# Fitting an antibody to a fungal WSC domain

How do we cover a surface where aromatic rings sit right beside charged groups? The rings favor a nonpolar partner, while the charges are costly to bury unless something replaces their water. That is the problem posed by our target, the WSC domain of protein ARB_07870 from Arthroderma benhamiae.

Here is the target: GYNYTGCYSDSPSNRTLSGSFTYNEKMTVELCASFCNGTKYFGVEYFSECYCGANMFPGSTIQPESDCGFFFSANKTQHCGGSNRINIYTKL

And here is our starting antibody Fv: VH: QVQLVQSGAEVKKPGASVKVSCKAFGYTYTHYAIHWVRQAPGQGLEWVGWIVMGRDRTKYAQKFQGRVTMTRDTSISTAYMELSRLRSDDTAVYYCARLILIEEGLSYFVWGQGTMVTVSS VL: DIQMTQSPSSVSASVGDRVTIACRASQDVFDFLNWYQQRPGKAPQLLIYAADNLESGVPSRFSGSGSGTDFTLTINSLQPEDFATYYCQQDFTGLLTFGGGTKLEIK

The predicted pose of the binder on its target:
């Protein structure tokens, strides 16, 4: 499994997780975990986005949880980062 | 109700390009993708790619990588698919489609009417 | 890209028959498997989503089963309006991949 690590800064020019990427209107934390299975980190952002990575960009910084208040389009009970904010999960 | 209306039929010669439009009508979410799917005569459905409206993101099936470009103009709620270096086996009906989420776990696609593209010499 | 294999490619059957259609994914797609019906000259219409859930308005004679890589669509007691082509389609990866289709014809 994966444990939640925090809300981190993110941007198109300085992606926190630069491995695989997908968009899926049915995205959830669980779907992203499945998609990124085998990588150390996954992150969710902006209603429907999923990022995988072996490493985090060193310039990404932890942010207040209130900055990561977007919910998935497919699951309104789960947060999925925000505008230029990513919720990061770390493999146990 | 969301509706997708596509541009009209096209006849092209081999080596040319075609650009098909897909205009969305009705109330829509701001964070959705337009998918493009084609169907050659007597053949099955083949996914070409998607473009996310509102974020400049695209994904193409490997078969079309390098020949397809998807763009959008959000001011008129229109997505475009351009296919270059056309061959006779690109003859197909090209559909745009959009996934609509109704409830948690429930969804359906809205399909455009299709655009016939014929490639012949 | 994920490959989706349907079998059979066509079936001849009579009104009242039971028909099963198989779909296999080249890798695990969990339950992210949909079934579509396409009548001649029409766009595809969703029948089953998430492997075994009926879309609203779809008759209960349609059912889906399976998970992972192997899936089945079953139509009990065929009706005249069921003669069409059926497609499976995965949406796990964010890409859409369709099976080759199964044409259901009246015997």
């Amino acid at each position: 499994g994966y444990n939640y690590t925090g809300c981190y800064s993110d941007s198109p020019s300085n992606r926190t997780l630069s491995g695989s990427f997908t968009y899926n209107e049915k995205m959830t934390v669980e779907l992203c975990a499945s998609f990124c299975n085998g990588t150390k980190y996954f992150g969710v952002e902006y209603f429907s986005e999923c990022y995988c990575g072996a490493n985090m960009f060193p310039g990404s910084t932890i942010q207040p949880e209130s900055d990561c208040g977007f919910f998935f389009s497919a699951n309104k009970t789960q947060h999925c980062g925000g505008s230029n904010r990513i919720n990061i999960y770390t493999k146990l | 109700q969301v509706q997708l209306v596509q541009s009209g039929a096209e006849v092209k010669k081999p080596g040319a390009s075609v650009k098909v439009s897909c205009k969305a009508f009705g109330y829509t979410y701001t964070h959705y993708a337009i998918h493009w799917v084609r169907q050659a005569p007597g053949q099955g459905l083949e996914w070409v790619g998607w473009i996310v409206m509102g974020r400049d993101r695209t994904k193409y099936a490997q078969k079309f990588q390098g020949r397809v470009t998807m763009t959008r103009d959000t001011s008129i709620s229109t997505a475009y698919m351009e296919l270059s270096r056309l061959r006779s086996d690109d003859t197909a009906v090209y559909y745009c489609a959009r996934l609509i989420l109704i409830e948690e776990g429930l969804s359906y696609f809205v399909w455009g009417q299709g655009t016939m593209v014929t490639v012949s010499s | 890209d994920i490959q989706m294999t349907q079998s059979p490619s066509s079936v001849s059957a009579s009104v009242g028959d039971r028909v099963t259609i198989a779909c296999r994914a080249s890798q695990d797609v969990f339950d992210f498997l949909n079934w579509y019906q396409q009548r001649p000259g029409k766009a595809p219409q969703l029948l089953i989503y998430a492997a075994d859930n009926l879309e609203s308005g779809v008759p209960s004679r349609f059912s889906g089963s399976g998970s992972g890589t192997d899936f089945t669509l079953t139509i009990n007691s065929l009706q005249p309006e069921d003669f069409a082509t059926y497609y499976c389609q995965q949406d796990f990866t964010g890409l859409l991949t369709f099976g080759g289709g199964t044409k259901l014809e009246i015997k």

Numbering runs sequentially along each chain. Every structure and binding effect here is computed rather than measured. We compare each variant with the baseline, the best design so far, and carry its changes forward only if it does better.

## 1. Heavy-chain p.Arg55Lys

We begin in CDR-H2, where this arginine lies against target Tyr46 and forms a salt bridge with Glu49, close to the like-charged Arg15. Assuming the binder acquires p.Arg55Lys, the complex is predicted to be less stable.

Lysine keeps both contacts and avoids target Arg15, but heavy-chain Ala33 loses target Tyr23, and heavy-chain Arg57 its hydrogen bond to target Tyr51. Perhaps arginine's broader charged group seats the loop better.

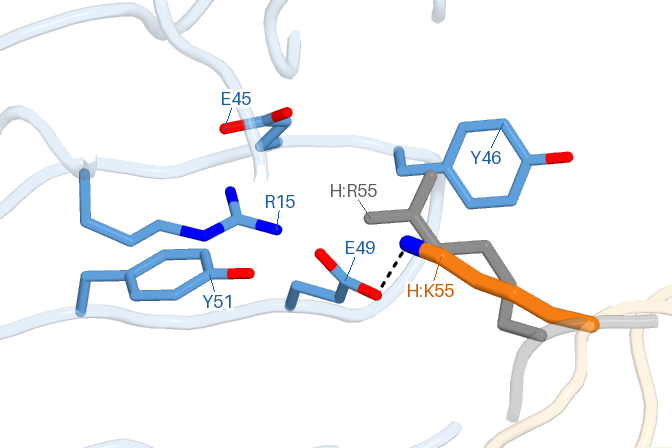
Heavy-chain p.Arg55Lys near target Arg15, Tyr46 and Glu49, with the old side chain gray, the new orange and target residues blue. Each close-up shows one of several predicted models, with close polar atoms joined by dashes; only those that persist from model to model count as bonds in the text.

## 2. Heavy-chain p.His31Asn, p.Val52Thr, p.Arg57Leu and p.Ile102Val

The CDR-H1 histidine touches target Tyr46 and Phe47. In CDR-H2, the valine meets target Tyr23, and the arginine meets Phe21 and Tyr51, near Arg15. The CDR-H3 isoleucine has no lasting contact. For this variant, predicted affinity rises sharply, and it becomes our baseline.

Asparagine and threonine keep their predecessors' partners, and the new valine stays uninvolved. Leucine rests on target Phe21 and Glu49. Removing a positive charge near target Arg15 plausibly helps, though we cannot credit any single change.

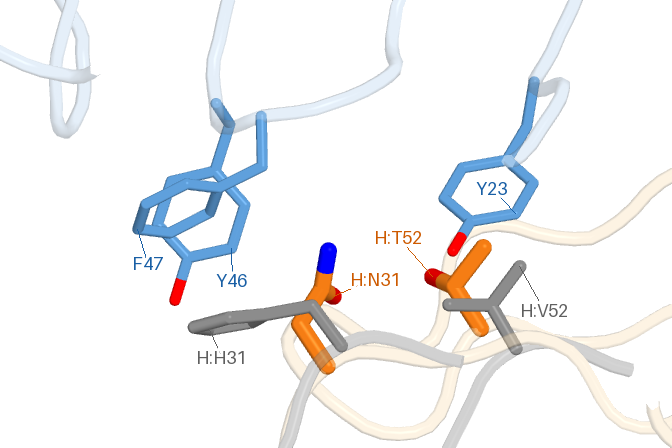
Heavy-chain p.His31Asn and p.Val52Thr with target Tyr23, Tyr46 and Phe47.

## 3. Heavy-chain p.Tyr29Leu, p.Thr52Val, p.Gly54Val and p.Arg55Lys

The CDR-H1 tyrosine grazes target Phe47 and Ser73. In CDR-H2, threonine meets target Tyr23, glycine skims Tyr46, and arginine now bridges Glu45 and Glu49. Carrying these changes, the binder forms a far weaker predicted interaction than the baseline.

The replacements add no partners of their own, and lysine pairs with target Glu49 but misses Glu45. That lost bridge may contribute.

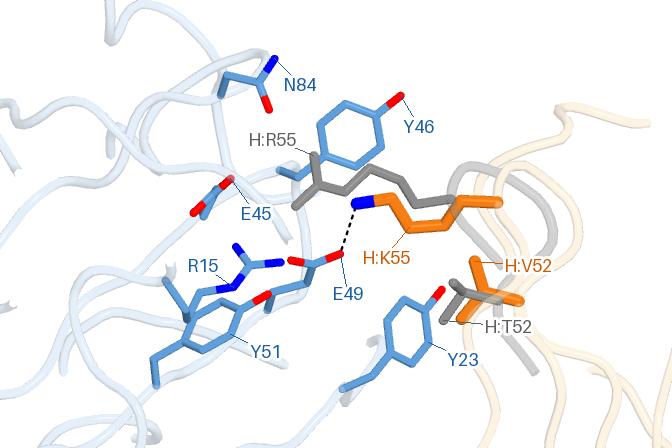
Heavy-chain p.Arg55Lys and p.Thr52Val with target Tyr23, Glu45, Tyr46 and Glu49.

## 4. Light-chain p.Phe32Glu

This CDR-L1 ring covers target Lys26 and the helix residue Leu31. With glutamate in its place, the modelled complex is less stable.

We gain a salt bridge to target Lys26 but lose Leu31. An ion pair that competes with water probably cannot repay the lost nonpolar contact.

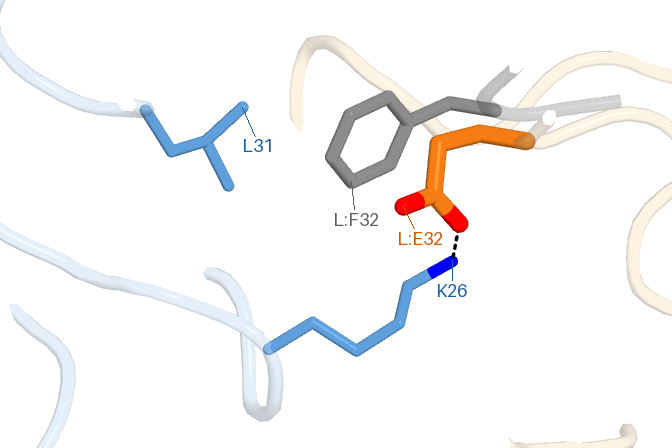
Light-chain p.Phe32Glu beside target Lys26 and Leu31.

## 5. Heavy-chain p.Tyr29Ser

We return to the tyrosine that brushes target Phe47 and Ser73. For the serine variant, computed affinity stays about level.

Serine makes no persistent contact, suggesting that the ring contributes little.

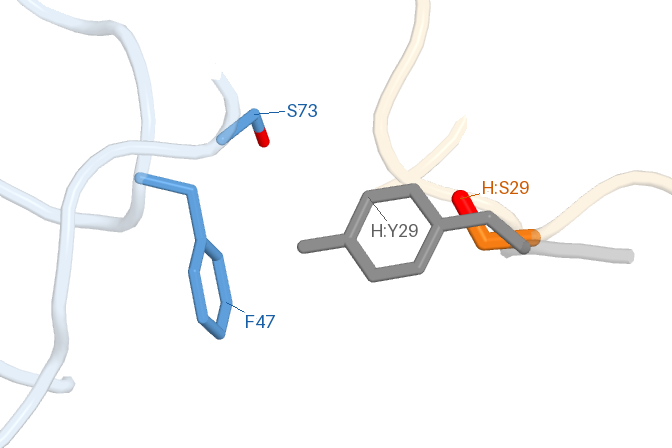
Heavy-chain p.Tyr29Ser with target Phe47 and Ser73.

## 6. Heavy-chain p.Trp50Tyr, p.Leu57Asn, p.Thr58Tyr and p.Lys59Trp

These CDR-H2 residues face a target strand. Tryptophan covers its Thr22 and Tyr23, while threonine grazes Phe21 and lysine hydrogen-bonds to that residue's backbone. Leucine touches target Phe21 and Glu49. With these changes, the binder's predicted interaction is much weaker.

Tyrosine at heavy-chain position 50 retains only target Tyr23. Asparagine hydrogen-bonds to target Glu49 but releases Phe21, and the other replacements lose contact. Uncovering the strand is a likely cost.

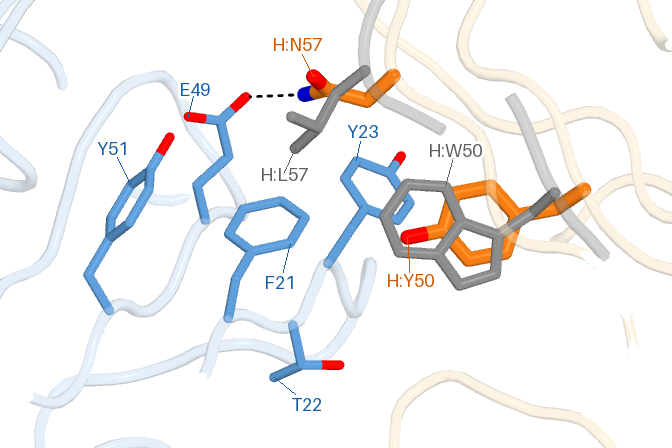
Heavy-chain p.Leu57Asn and p.Trp50Tyr with target Phe21, Thr22, Tyr23 and Glu49.

## 7. Heavy-chain p.Asn31Trp, p.Trp50Met, p.Thr52Trp and p.Leu99Arg

Here asparagine meets target Tyr46 and Phe47, tryptophan and threonine share Tyr23, and the CDR-H3 leucine lies across Glu25 and Lys26. Assuming these changes, we expect a far less stable complex.

New bonds do appear: heavy-chain Trp31 and Trp52 hydrogen-bond to target Tyr23 and Glu49, respectively, and arginine pairs with target Glu25. But methionine hardly reaches the strand, and heavy-chain Leu57 loses its contacts. The added bulk may disturb the existing fit.

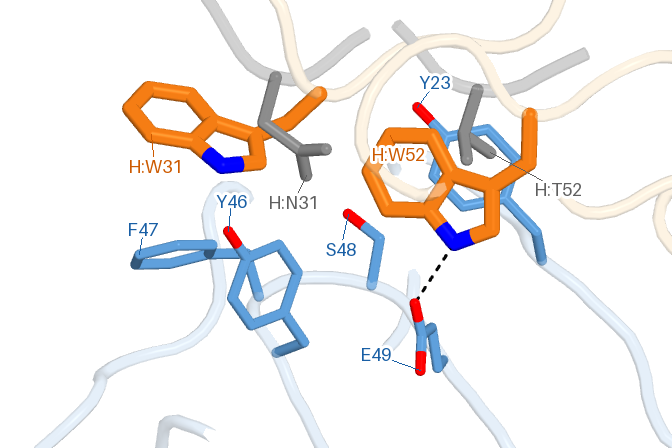
Heavy-chain p.Asn31Trp and p.Thr52Trp with target Tyr23, Tyr46, Phe47 and Glu49.

## 8. Light-chain p.Thr93Met

This CDR-L3 threonine touches target Phe35 and makes a backbone hydrogen bond to target Thr22. For the methionine variant, predicted affinity falls.

Methionine keeps both and also reaches target Met27, Leu31 and Cys50. Meanwhile, heavy-chain contacts with target Phe47, Lys26 and Ala74 are lost, so accommodating the longer side chain may shift the whole antibody.

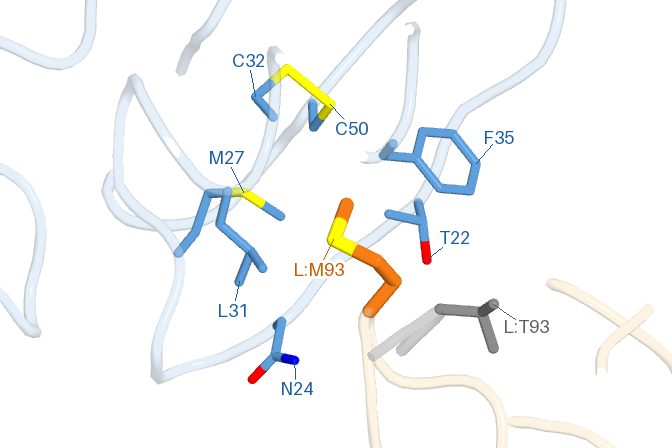
Light-chain p.Thr93Met among target Thr22, Met27, Leu31, Phe35 and Cys50.

## 9. Heavy-chain p.Ala33Lys, p.Gly54Glu, p.Arg55Tyr and p.Leu99Tyr

The CDR-H1 alanine sits on target Tyr23, its backbone bonded to Glu25. Glycine skims target Tyr46, arginine bridges Glu45 and Glu49, and leucine covers Glu25 and Lys26. Carrying these changes, the binder forms a far weaker modelled interaction.

No reliable arrangement emerges, so we cannot read new contacts. Crowding and lost charge pairing are possible causes.

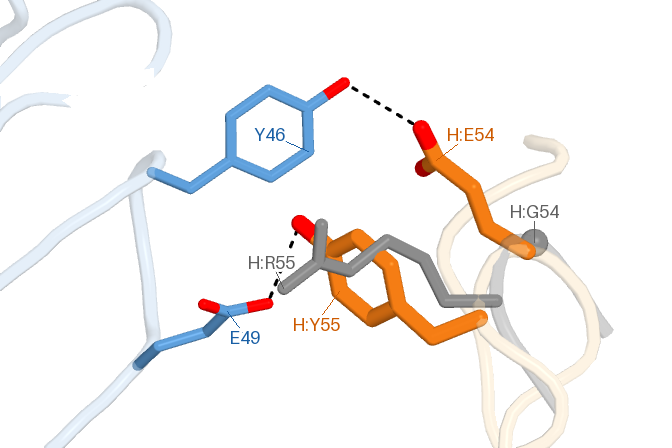
Heavy-chain p.Arg55Tyr and p.Gly54Glu near target Tyr46 and Glu49, with the old binder laid onto the new pose.

## 10. Heavy-chain p.Tyr32Lys, p.Trp50Tyr and p.Thr52Ser; light-chain p.Phe32Asp

The CDR-H1 tyrosine brushes target Tyr23 and Glu25, tryptophan and threonine meet Tyr23, and phenylalanine covers Lys26 and Leu31. Given these changes, the predicted complex is much less stable.

Lysine now touches target Glu25, while tyrosine and serine hold Tyr23. Aspartate pairs with target Lys26 but abandons Leu31, as glutamate does in variant 4. Again, polar gains seem unable to offset lost packing.

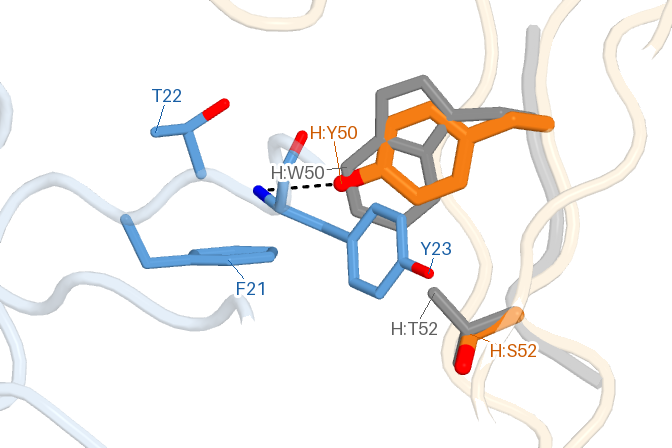
Heavy-chain p.Trp50Tyr and p.Thr52Ser with target Phe21, Thr22 and Tyr23.

## 11. Heavy-chain p.Ser107Gly

This CDR-H3 serine only just reaches target Lys26. For the glycine variant, predicted affinity rises, giving us a new baseline.

Glycine's own contact remains marginal, but heavy-chain Leu101 settles against target Lys26, and heavy-chain Asn31 and Tyr32 gain backbone hydrogen bonds to target Tyr23. Those bonds also appear in variants that fare worse, so glycine's freedom to reshape the loop may matter more.

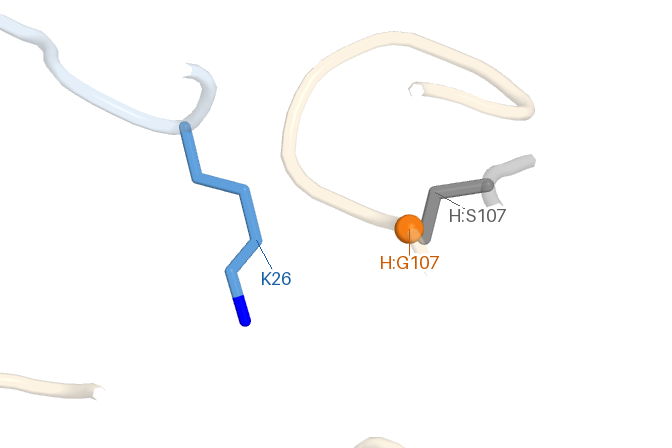
Heavy-chain p.Ser107Gly beside target Lys26.

## 12. Heavy-chain p.Leu99Arg and p.Leu106Gln; light-chain p.Phe92Ile and p.Gly94His

In CDR-H3, the first leucine covers target Glu25 and Lys26, and the second grazes Lys26. In CDR-L3, phenylalanine rests on target Leu31, Ser34 and Phe35, while glycine skirts Thr22 through Asn24. Bearing these changes, the binder has a far weaker computed interaction.

Its placement is too uncertain to assign contacts or blame, though losing the ring against the helix could contribute.

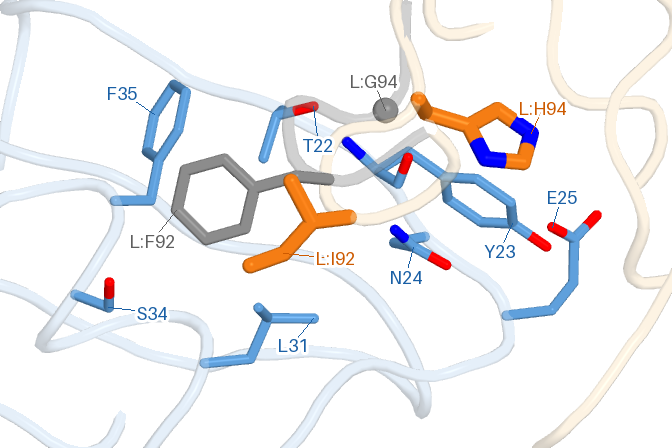
Light-chain p.Phe92Ile and p.Gly94His with target Thr22, Asn24, Leu31 and Phe35.

## 13. Light-chain p.Thr93Ser

Recall that this threonine contacts target Thr22 and Phe35. Assuming it becomes serine, the complex is predicted to be about as stable as before.

Both contacts survive, so the methyl group appears dispensable. The baseline stays.

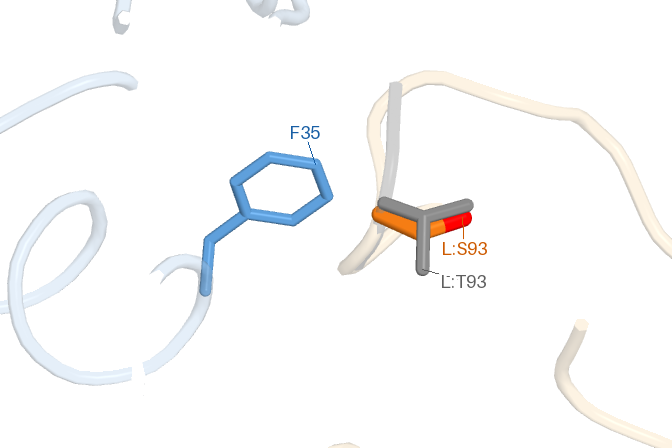
Light-chain p.Thr93Ser beside target Phe35.

## 14. Heavy-chain p.Tyr29Ser; light-chain p.Glu55Asp, p.Thr93Ser and p.Leu95Glu

Neither the tyrosine nor the CDR-L2 glutamate holds the target in this baseline. In CDR-L3, threonine meets target Thr22 and Phe35, and leucine grazes Thr22. For this variant, predicted affinity rises slightly, and we keep the changes.

Light-chain Ser93 retains its backbone bond to target Thr22 but loses Phe35, and the other replacements make no lasting contact. The contacts do not explain the gain.

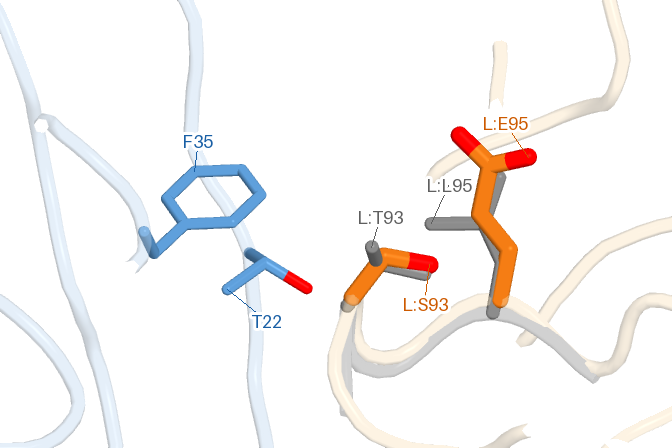
Light-chain p.Thr93Ser and p.Leu95Glu with target Thr22 and Phe35.

## What this target wants

Our best design combines variants 2, 11 and 14. Its interface is confidently modelled, and its predicted binding far exceeds that of the starting antibody.

Here is its sequence: VH: QVQLVQSGAEVKKPGASVKVSCKAFGYTSTNYAIHWVRQAPGQGLEWVGWITMGRDLTKYAQKFQGRVTMTRDTSISTAYMELSRLRSDDTAVYYCARLILVEEGLGYFVWGQGTMVTVSS VL: DIQMTQSPSSVSASVGDRVTIACRASQDVFDFLNWYQQRPGKAPQLLIYAADNLDSGVPSRFSGSGSGTDFTLTINSLQPEDFATYYCQQDFSGELTFGGGTKLEIK

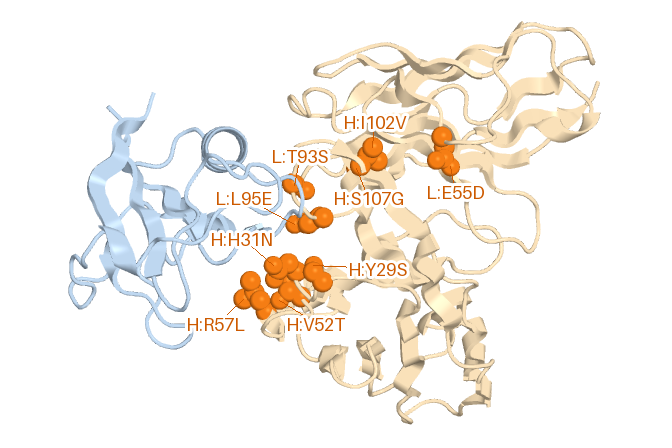
The whole final complex, target pale blue and binder pale orange, with side chains that differ from the start as orange spheres.

The predictions favor nonpolar cover: heavy-chain Trp50 and Leu57 over the target strand from Phe21 to Tyr23, heavy-chain Leu99 and Leu101 across target Glu25 and Lys26, and light-chain Phe32 and Phe92 against the helix. Of these, only light-chain Phe32 is tested alone.

They also favor arginine over lysine at heavy-chain position 55, facing target Glu45 and Glu49, along with glycine at heavy-chain position 107 and a small side chain at light-chain position 93. The best model retains light-chain Asp91 paired with target Lys26, and backbone bonds from CDR-H1 to target Tyr23 and Glu25.

They disfavor trading aromatic packing for a salt bridge, or introducing several bulky residues into the interface at once. On this surface, a new contact seems worthwhile only if the surrounding fit survives it.